# Mutating a minibinder against a MarR family regulator

The target was a MarR family winged helix-turn-helix transcriptional regulator from Phyllobacteriaceae.

Target sequence: MSTAIYPPEFGEQTPLQDVLTWRIHQVHSRLNVHAAKFLEKTSGIALAHWRVMLSIGAEGDTTHSEIRRKIAMDKGQLSRCLRGMIAEGLVMATGDETDQRQQRLSLTKKGKRIFKKTLPEMRKRQSYLVGSLSKTESKAIFSALDKLEMAAQNHEFL

Starting binder: MRERLERVKERALERFRAQQGDDNYPLARDAADFLVDLMLERGADPDAPVTLGEFFSLQARLIERFGDRYPAIESIFYDFLDEFQ

The two are predicted to dock like this:
Amino acid sequence: MSTAIYPPEFGEQTPLQDVLTWRIHQVHSRLNVHAAKFLEKTSGIALAHWRVMLSIGAEGDTTHSEIRRKIAMDKGQLSRCLRGMIAEGLVMATGDETDQRQQRLSLTKKGKRIFKKTLPEMRKRQSYLVGSLSKTESKAIFSALDKLEMAAQNHEFL
Amino acid sequence: MRERLERVKERALERFRAQQGDDNYPLARDAADFLVDLMLERGADPDAPVTLGEFFSLQARLIERFGDRYPAIESIFYDFLDEFQ
């Protein structure tokens, strides 16, 4: 009977490329770098700026807390990014001036112009990425990601 | 080997800046410089894949050196190892 069916357990000698969570980080980081380079070339904006613009949307508005819920950006980084975008005239804040977290955030005319220019290019990028997967692979990866997300939320294993 | 590690460092820092901007960039450079030194201490075959045990050993060294600031440079550590392999 071969141990190949039941390989040695995950341990100190496991190469990182065989560690699932490492592989997810690797792909995520490489896709982010690709997005950042693509955005620089097409619109001259940073990835963080694009994520904020996408969270707000061309015709909508949102709050600081809503943006944090939608994108993986730490609290301090988001605050600095928003201040910069307001100073650059891309985002405008209205409402309670004494509590930034209760302010409504929307795109300025300048921000809307950049967003509308950039969105079609990012859709092309998404189609390119999805097109690298077969239909079967696409279904399997979304199902696997859903399962991993649910497992990560289950604190009973902790 | 140092020349290879310096190229790895530069590519990792480019990735850091692309994703994070200039925020914490000097700290990330300090961490990447330290990682070059740590990888030079690595024995045996420099082309061998980095193992999970080595990852935790390097992480412990970074946590010891950077303390409360380690979360700010965790991404450069991961990206450095990705570029190295």
């Amino acid at each position: 009977m071969s141990t190949a069916i039941y390989p040695p357990e995950f341990g100190e000698q496991t190469p990182l490329q065989d560690v699932l969570t490492w592989r997810i980080h690797q792909v995520h980081s490489r896709l982010n770098v690709h997005a950042a380079k693509f955005l620089e070339k097409t619109s001259g904006i940073a990835l963080a700026h694009w994520r904020v613009m996408l969270s707000i949307g061309a015709e909508g508005d949102t709050t600081h807390s809503e943006i944090r819920r939608k994108i993986a950006m730490d609290k301090g980084q988001l605050s600095r990014c928003l201040r910069g975008m307001i100073a650059e005239g891309l985002v405008m804040a209205t409402g309670d001036e004494t509590d930034q977290r209760q302010q409504r955030l929307s795109l300025t005319k300048k921000g809307k112009r950049i967003f509308k220019k950039t969105l079609p290019e990012m859709r092309k990028r998404q189609s390119y990425l999805v097109g690298s997967l077969s239909k079967t692979e696409s279904k399997a990866i979304f199902s696997a990601l859903d399962k991993l997300e649910m497992a990560a939320q289950n604190h009973e294993f902790l | 080997m140092r020349e290879r590690l310096e190229r790895v460092k530069e590519r990792a820092l480019e990735r850091f800046r692309a994703q994070q901007g200039d925020d914490n960039y000097p700290l990330a450079r300090d961490a990447a410089d330290f990682l070059v030194d740590l990888m030079l201490e690595r024995g045996a075959d420099p082309d061998a894949p980095v193992t999970l045990g080595e990852f935790f050993s390097l992480q412990a060294r970074l946590i010891e050196r950077f303390g409360d600031r380690y979360p700010a440079i965790e991404s450069i550590f991961y990206d450095f190892l990705d570029e190295f392999q």

The site on the target comprised a loop from Phe10 to Pro15, neighbouring Leu16 and Val19, a helical face from Trp22 to Val33, and a patch from Asp74 to Arg80. All structures and binding outcomes were computed from models, not measured. Every mutation was in the binder, and the starting sequence was the first working design.

## Trial 1

The mutations were p.Ala18Pro, p.Asp82Ala and p.Gln85Met. Ala18 and Gln85 only grazed the target, whereas Asp82 hydrogen-bonded to target Gln26 and formed a salt bridge with Arg30. This form was predicted to grip far less tightly. No reliable pose emerged; proline may have disrupted helix 1, and alanine could not replace the acid's bonds.

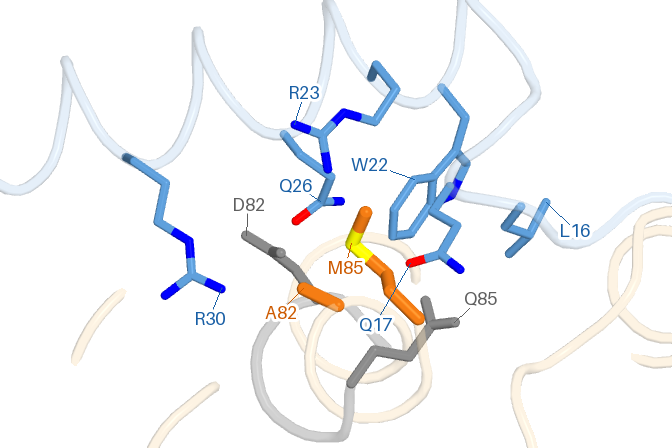
p.Asp82Ala and p.Gln85Met near target Trp22, Gln26 and Arg30, with old side chains gray, new ones orange and target residues blue. The close-ups each come from a single predicted structure, whose polar contacts are dashed; the text goes by what most predictions agree on, which may be fewer bonds.

## Trial 2

p.Thr51Ile replaced a loop threonine that hydrogen-bonded to the target's Glu12 backbone and lay against Gln13. Of the two designs, the working design was by far the better predicted binder. Isoleucine touched Gln13 and Thr14 without that bond, and binder Gln19 lost its bond to target Ser29. These losses may have contributed, but hardly explained so large a drop.

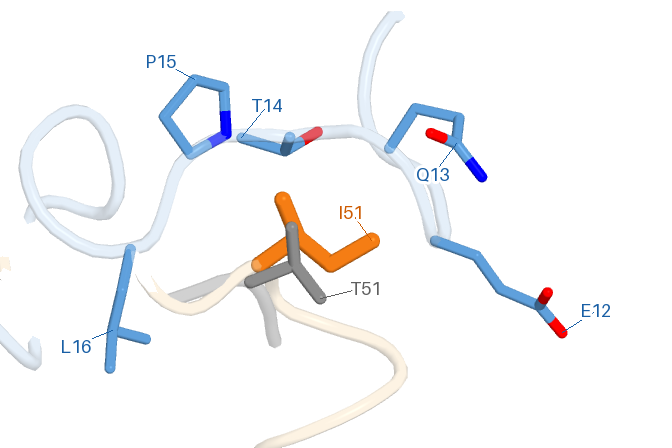
p.Thr51Ile beside target Glu12, Gln13 and Thr14.

## Trial 3

p.Arg15Val shortened a helix 1 residue that bonded to target Ser29 and packed against Val33, close to the like-charged Arg30. Predicted engagement faded. Valine kept only the Val33 contact, suggesting that arginine's reach and hydrogen bond outweighed any repulsion.

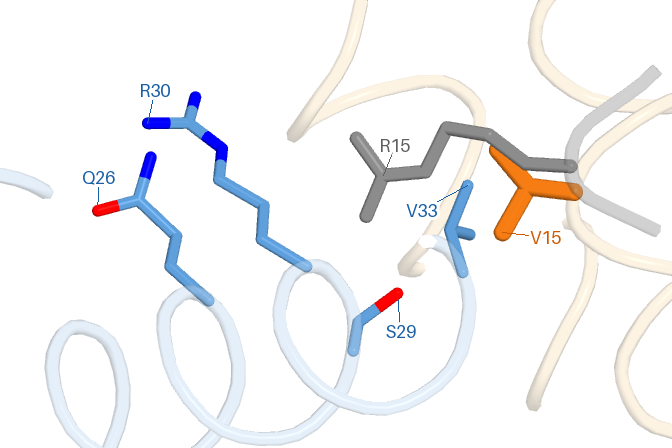
p.Arg15Val facing target Ser29, Arg30 and Val33.

## Trial 4

p.Gln19Ser removed a helix 1 amide that bonded to target Ser29 and Asn32 and rested on Val33. The serine form was predicted to hold less tightly. It made no lasting contact, presumably being too short to cross the gap.

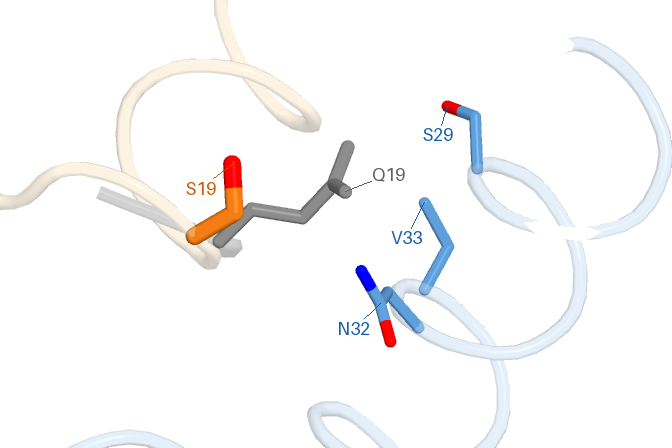
p.Gln19Ser facing target Ser29, Asn32 and Val33.

## Trial 5

This trial combined p.Gly43Pro, p.Val50Ile and p.Leu52Ala. Gly43 had no stable contact, Val50 lay against target Leu16, and Leu52 against Phe10; their respective backbones bonded to Leu16 and Thr14. The predictions strongly preferred the working design. The variant had no dependable pose, perhaps because of lost leucine bulk or a loop strained by proline.

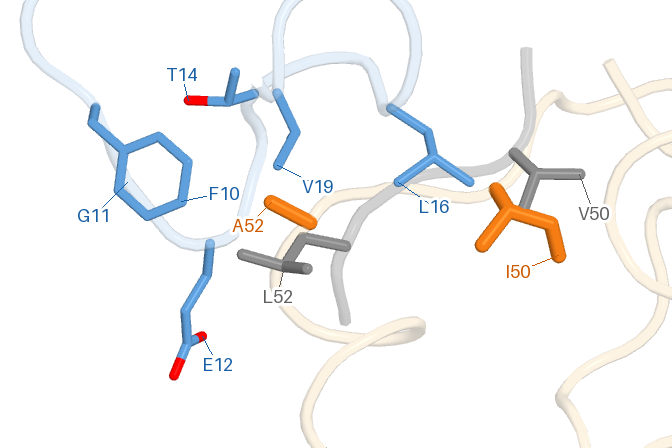
p.Leu52Ala and p.Val50Ile near target Phe10, Thr14 and Leu16.

## Trial 6

p.Val50Ile and p.Thr51Ile, at the residues touching target Leu16 and Glu12–Gln13, were joined by p.Phe77Tyr, at a position without steady contact. Modelled engagement stayed about level. Ile50 kept valine's contacts, Ile51 touched Gln13 and Thr14, and binder Leu52 gained packing and a backbone bond with target Glu12. That may have offset the missing threonine bond, but the working design was retained.

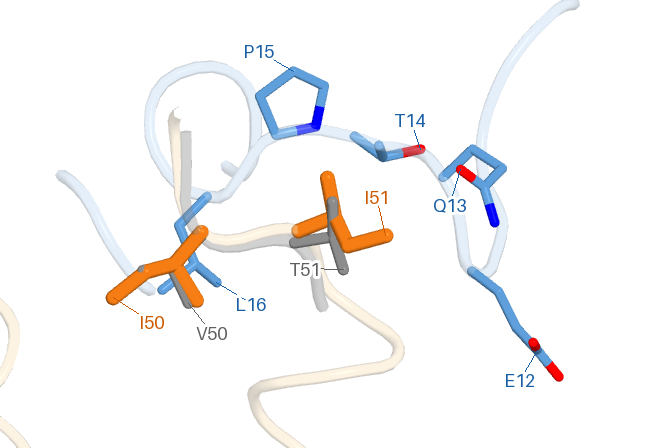
p.Thr51Ile and p.Val50Ile along target Glu12 to Leu16.

## Trial 7

The mutations were p.Ala18Asn, p.Tyr78Thr and p.Gln85Asn. Ala18 and Gln85 were peripheral, while Tyr78 in helix 4 packed against target Trp22 and His25. A looser grip was predicted. Thr78 still touched both and even bonded to His25, but binder Gln19 lost its bonds to target Ser29 and Asn32. Those losses or the missing aromatic surface could have been responsible.

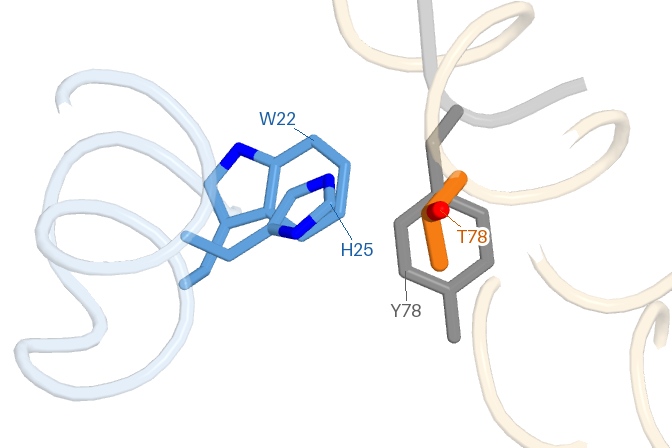
p.Tyr78Thr against target Trp22 and His25.

## Trial 8

Here p.Gln20Leu accompanied p.Leu81Tyr and p.Asp82Tyr. Gln20 brushed target Gln77, Leu81 sat on Trp22, and Asp82 bonded to Gln26 and Arg30. The working design was much the stronger predicted binder. The variant could not be placed reliably; adjacent tyrosines may have crowded the interface while removing its salt bridge to Arg30.

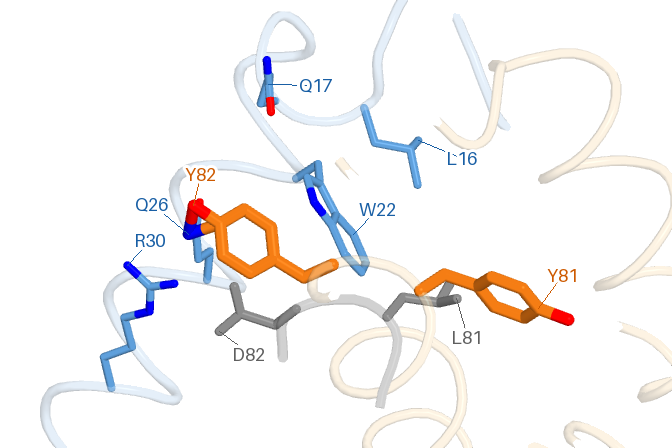
p.Asp82Tyr and p.Leu81Tyr near target Trp22, Gln26 and Arg30.

## Trial 9

p.Asp23Gln neutralised a loop residue paired with target Arg80, and p.Phe55Ile replaced a helix 3 ring lying on Leu16 and Trp22. Computed engagement fell sharply. No convincing pose remained. Losing the ring from that hydrophobic patch was a plausible cause, though the mutations were not tested separately.

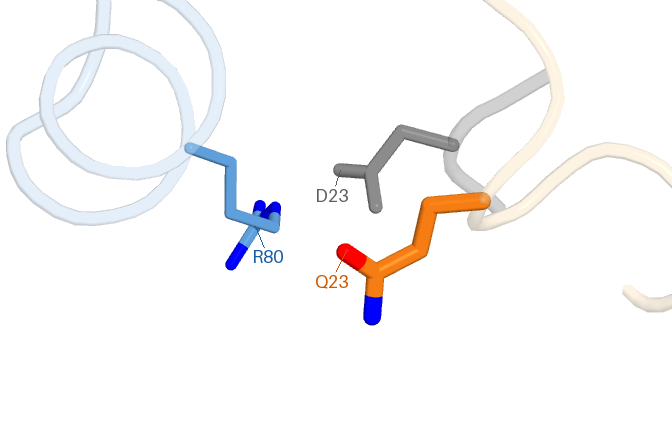
p.Asp23Gln near target Arg80, with the variant superimposed on the earlier design's pose.

## Trial 10

p.Ala18Asn, at the interface's edge, was paired with p.Gly53Val, where the glycine backbone bonded to that of target Glu12. This form was predicted to bind much more weakly. It had no trustworthy pose, possibly because a branched side chain kept the backbones apart.

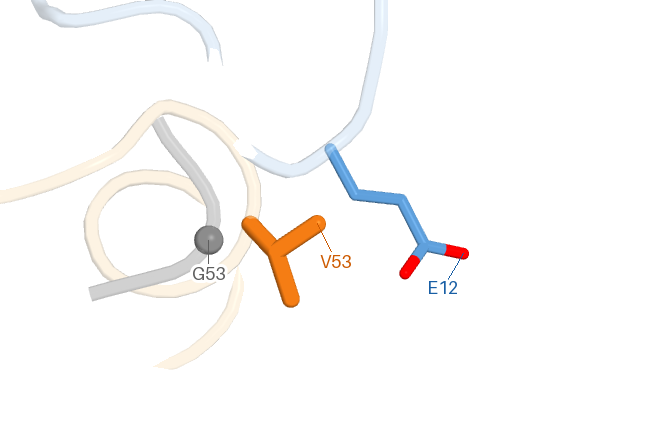
p.Gly53Val beside target Glu12.

## Trial 11

p.Pro26Asp, p.Ser57Arg and p.Phe84Gln altered positions in helices 2, 3 and 4 that had no steady target contact. The variant was the better predicted binder and became the working design. Arg57 formed a salt bridge with target Glu12, while Asp26 and Gln84 stayed uninvolved. The charge pair offered the simplest explanation, although its contribution was not isolated.

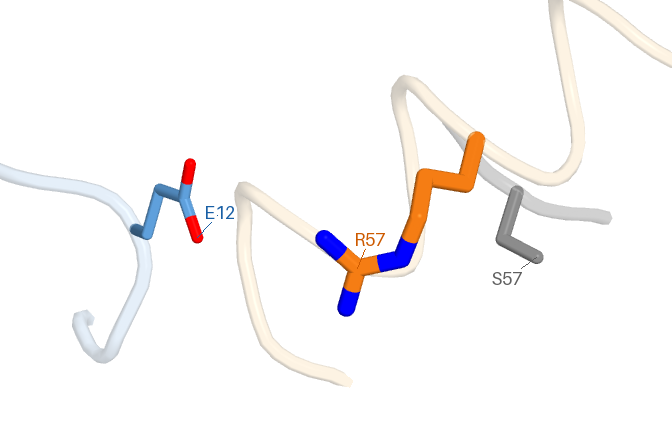
p.Ser57Arg beside target Glu12.

## Trial 12

Both p.Pro71Ser and p.Asp79Asn lay in helix 4, where Pro71 had no lasting contact and Asp79 bonded to target Ser29. Predicted engagement weakened. Asn79 kept the bond, but binder Gln19 exchanged its bond to target Asn32 for one to the Ser29 backbone. The contacts left the cause uncertain.

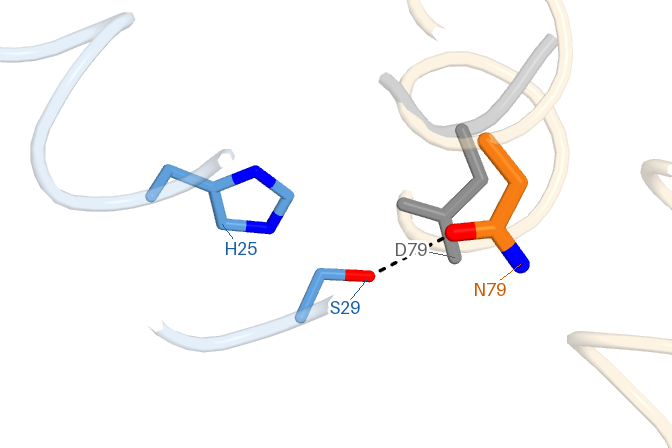
p.Asp79Asn near target His25 and Ser29.

## Trial 13

p.Asp23Phe replaced the loop aspartate that formed a salt bridge with target Arg80. The phenylalanine form was predicted to grip more tightly and was carried forward. Its ring packed against target Asp74, Gly76 and Gln77. Glycine leaves room for a flat ring, and covering this patch was apparently worth more than the charge pair.

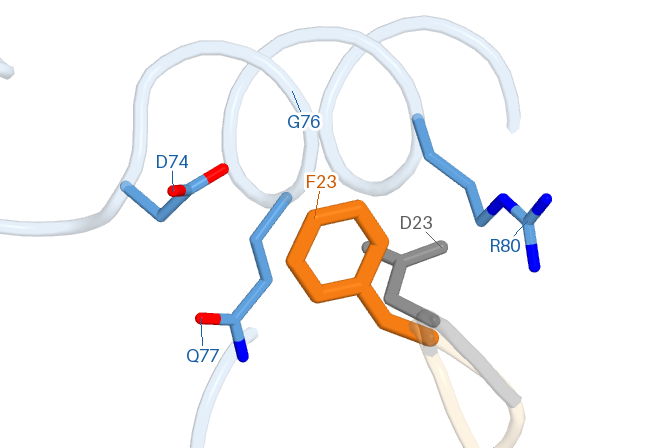
p.Asp23Phe among target Asp74, Gly76, Gln77 and Arg80.

## Trial 14

p.Pro46Ala changed a loop residue without steady contact, while p.Thr51Ile again replaced the partner of target Glu12 and Gln13. Neither design was the clearly better predicted binder, so the working design stood. Ile51 touched Gln13; binder Leu52 gained packing on target Thr14 and Val19, while binder Val50 lost its backbone bond to Leu16. Isoleucine's effect seemed to depend on its surroundings.

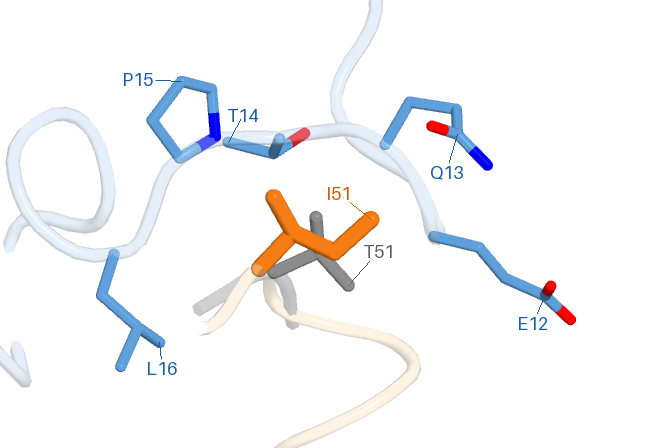
p.Thr51Ile along target Glu12 to Leu16.

## Trial 15

p.Val50Met and p.Leu81Ser changed the residues resting on target Leu16 and Trp22, respectively. Modelled engagement dropped steeply. Both contacts persisted, but binder Arg15 and Gln19 lost their respective bonds to target Ser29 and Asn32. Serine probably covered the tryptophan poorly, though methionine might equally have shifted the binder.

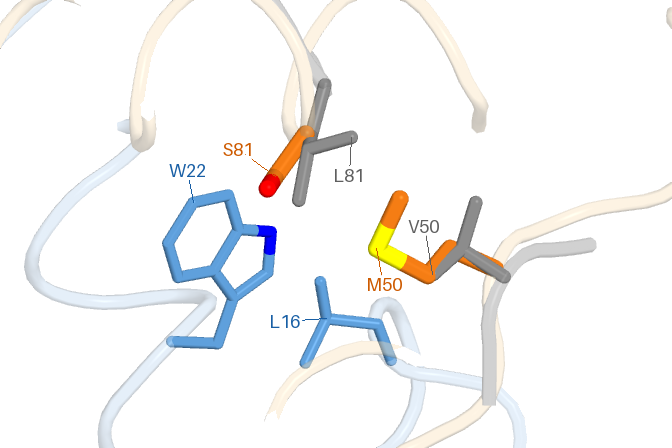
p.Val50Met and p.Leu81Ser against target Leu16 and Trp22.

## Trial 16

p.Thr51Met replaced the threonine contacting target Glu12 and Gln13, and p.Phe56Glu altered a helix 3 residue with no stable contact. A tighter grip was predicted, making this the working design. Met51 stretched along target Gln13, Thr14 and Pro15, while Glu56 made no steady contact. Binder Leu52 gained packing on target Thr14 and Val19, and binder Asp82 on Trp22, although binder Val50 lost its backbone bond. Broader packing may have helped, but either mutation could have contributed.

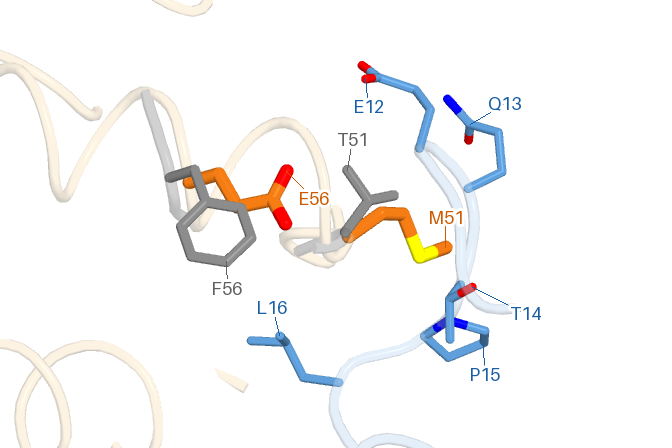
p.Thr51Met and p.Phe56Glu near target Glu12 to Leu16.

## Trial 17

p.Arg15Thr and p.Met51Val shortened the side chains contacting target Ser29 and Val33, and Gln13 to Pro15, respectively. The working design was the better predicted binder. Thr15 lost the Ser29 bond, as valine had earlier, and Val51 no longer reached Pro15. Reduced reach at either position could have explained the result.

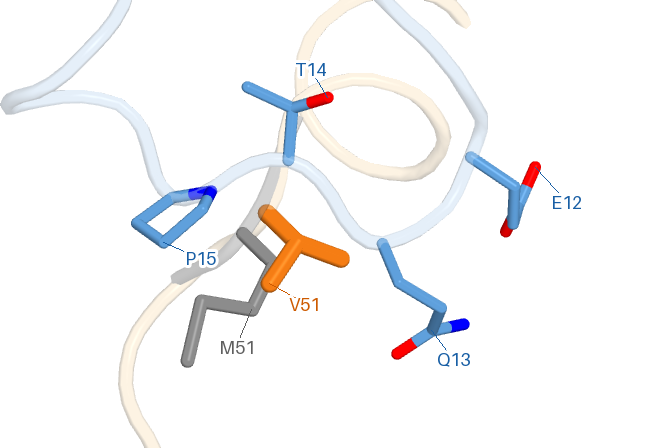
p.Met51Val beside target Gln13, Thr14 and Pro15.

## The final design

The best design came from trial 16 and carried p.Asp23Phe, p.Pro26Asp, p.Thr51Met, p.Phe56Glu, p.Ser57Arg and p.Phe84Gln. It was predicted to bind far better than the start, with a confidently modelled interface.

Final binder: MRERLERVKERALERFRAQQGDFNYDLARDAADFLVDLMLERGADPDAPVMLGEFERLQARLIERFGDRYPAIESIFYDFLDEQQ

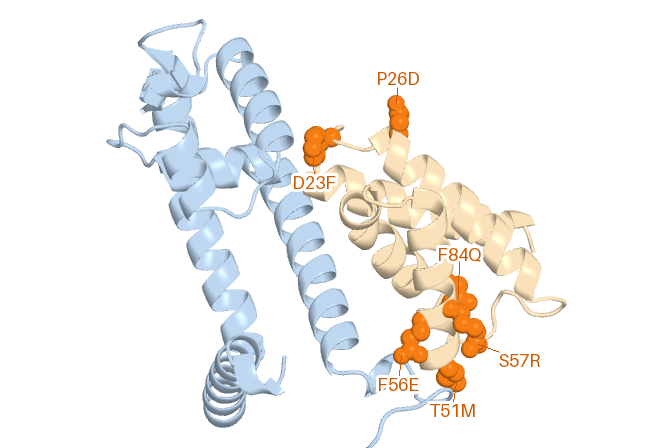
The final complex, with the target pale blue, the binder pale orange and side chains that differ from the start as orange spheres.

## What this target wants

The predictions favored long polar side chains at binder positions 15 and 19, reaching target Ser29 and Asn32 across Val33, and an aromatic ring at 23 over the target's Asp74–Arg80 patch. Single mutations supported all three.

The remaining preferences rested mostly on combined mutations. Along the target's Glu12–Pro15 loop, the predictions favored flexible methionine at binder position 51, leucine at 52, glycine at 53 and a positive charge at 57 for Glu12. Target Leu16 and Trp22 suited hydrophobic cover from binder Val50, Phe55, Tyr78 and Leu81. Binder aspartates at 79 and 82 served target Ser29, and Gln26 and Arg30, respectively.

The changes to avoid, on these predictions, were shortening binder residues 15 or 19, thinning the cover on target Trp22, adding bulk at binder position 53, removing the acid at 82, and putting proline within helix 1.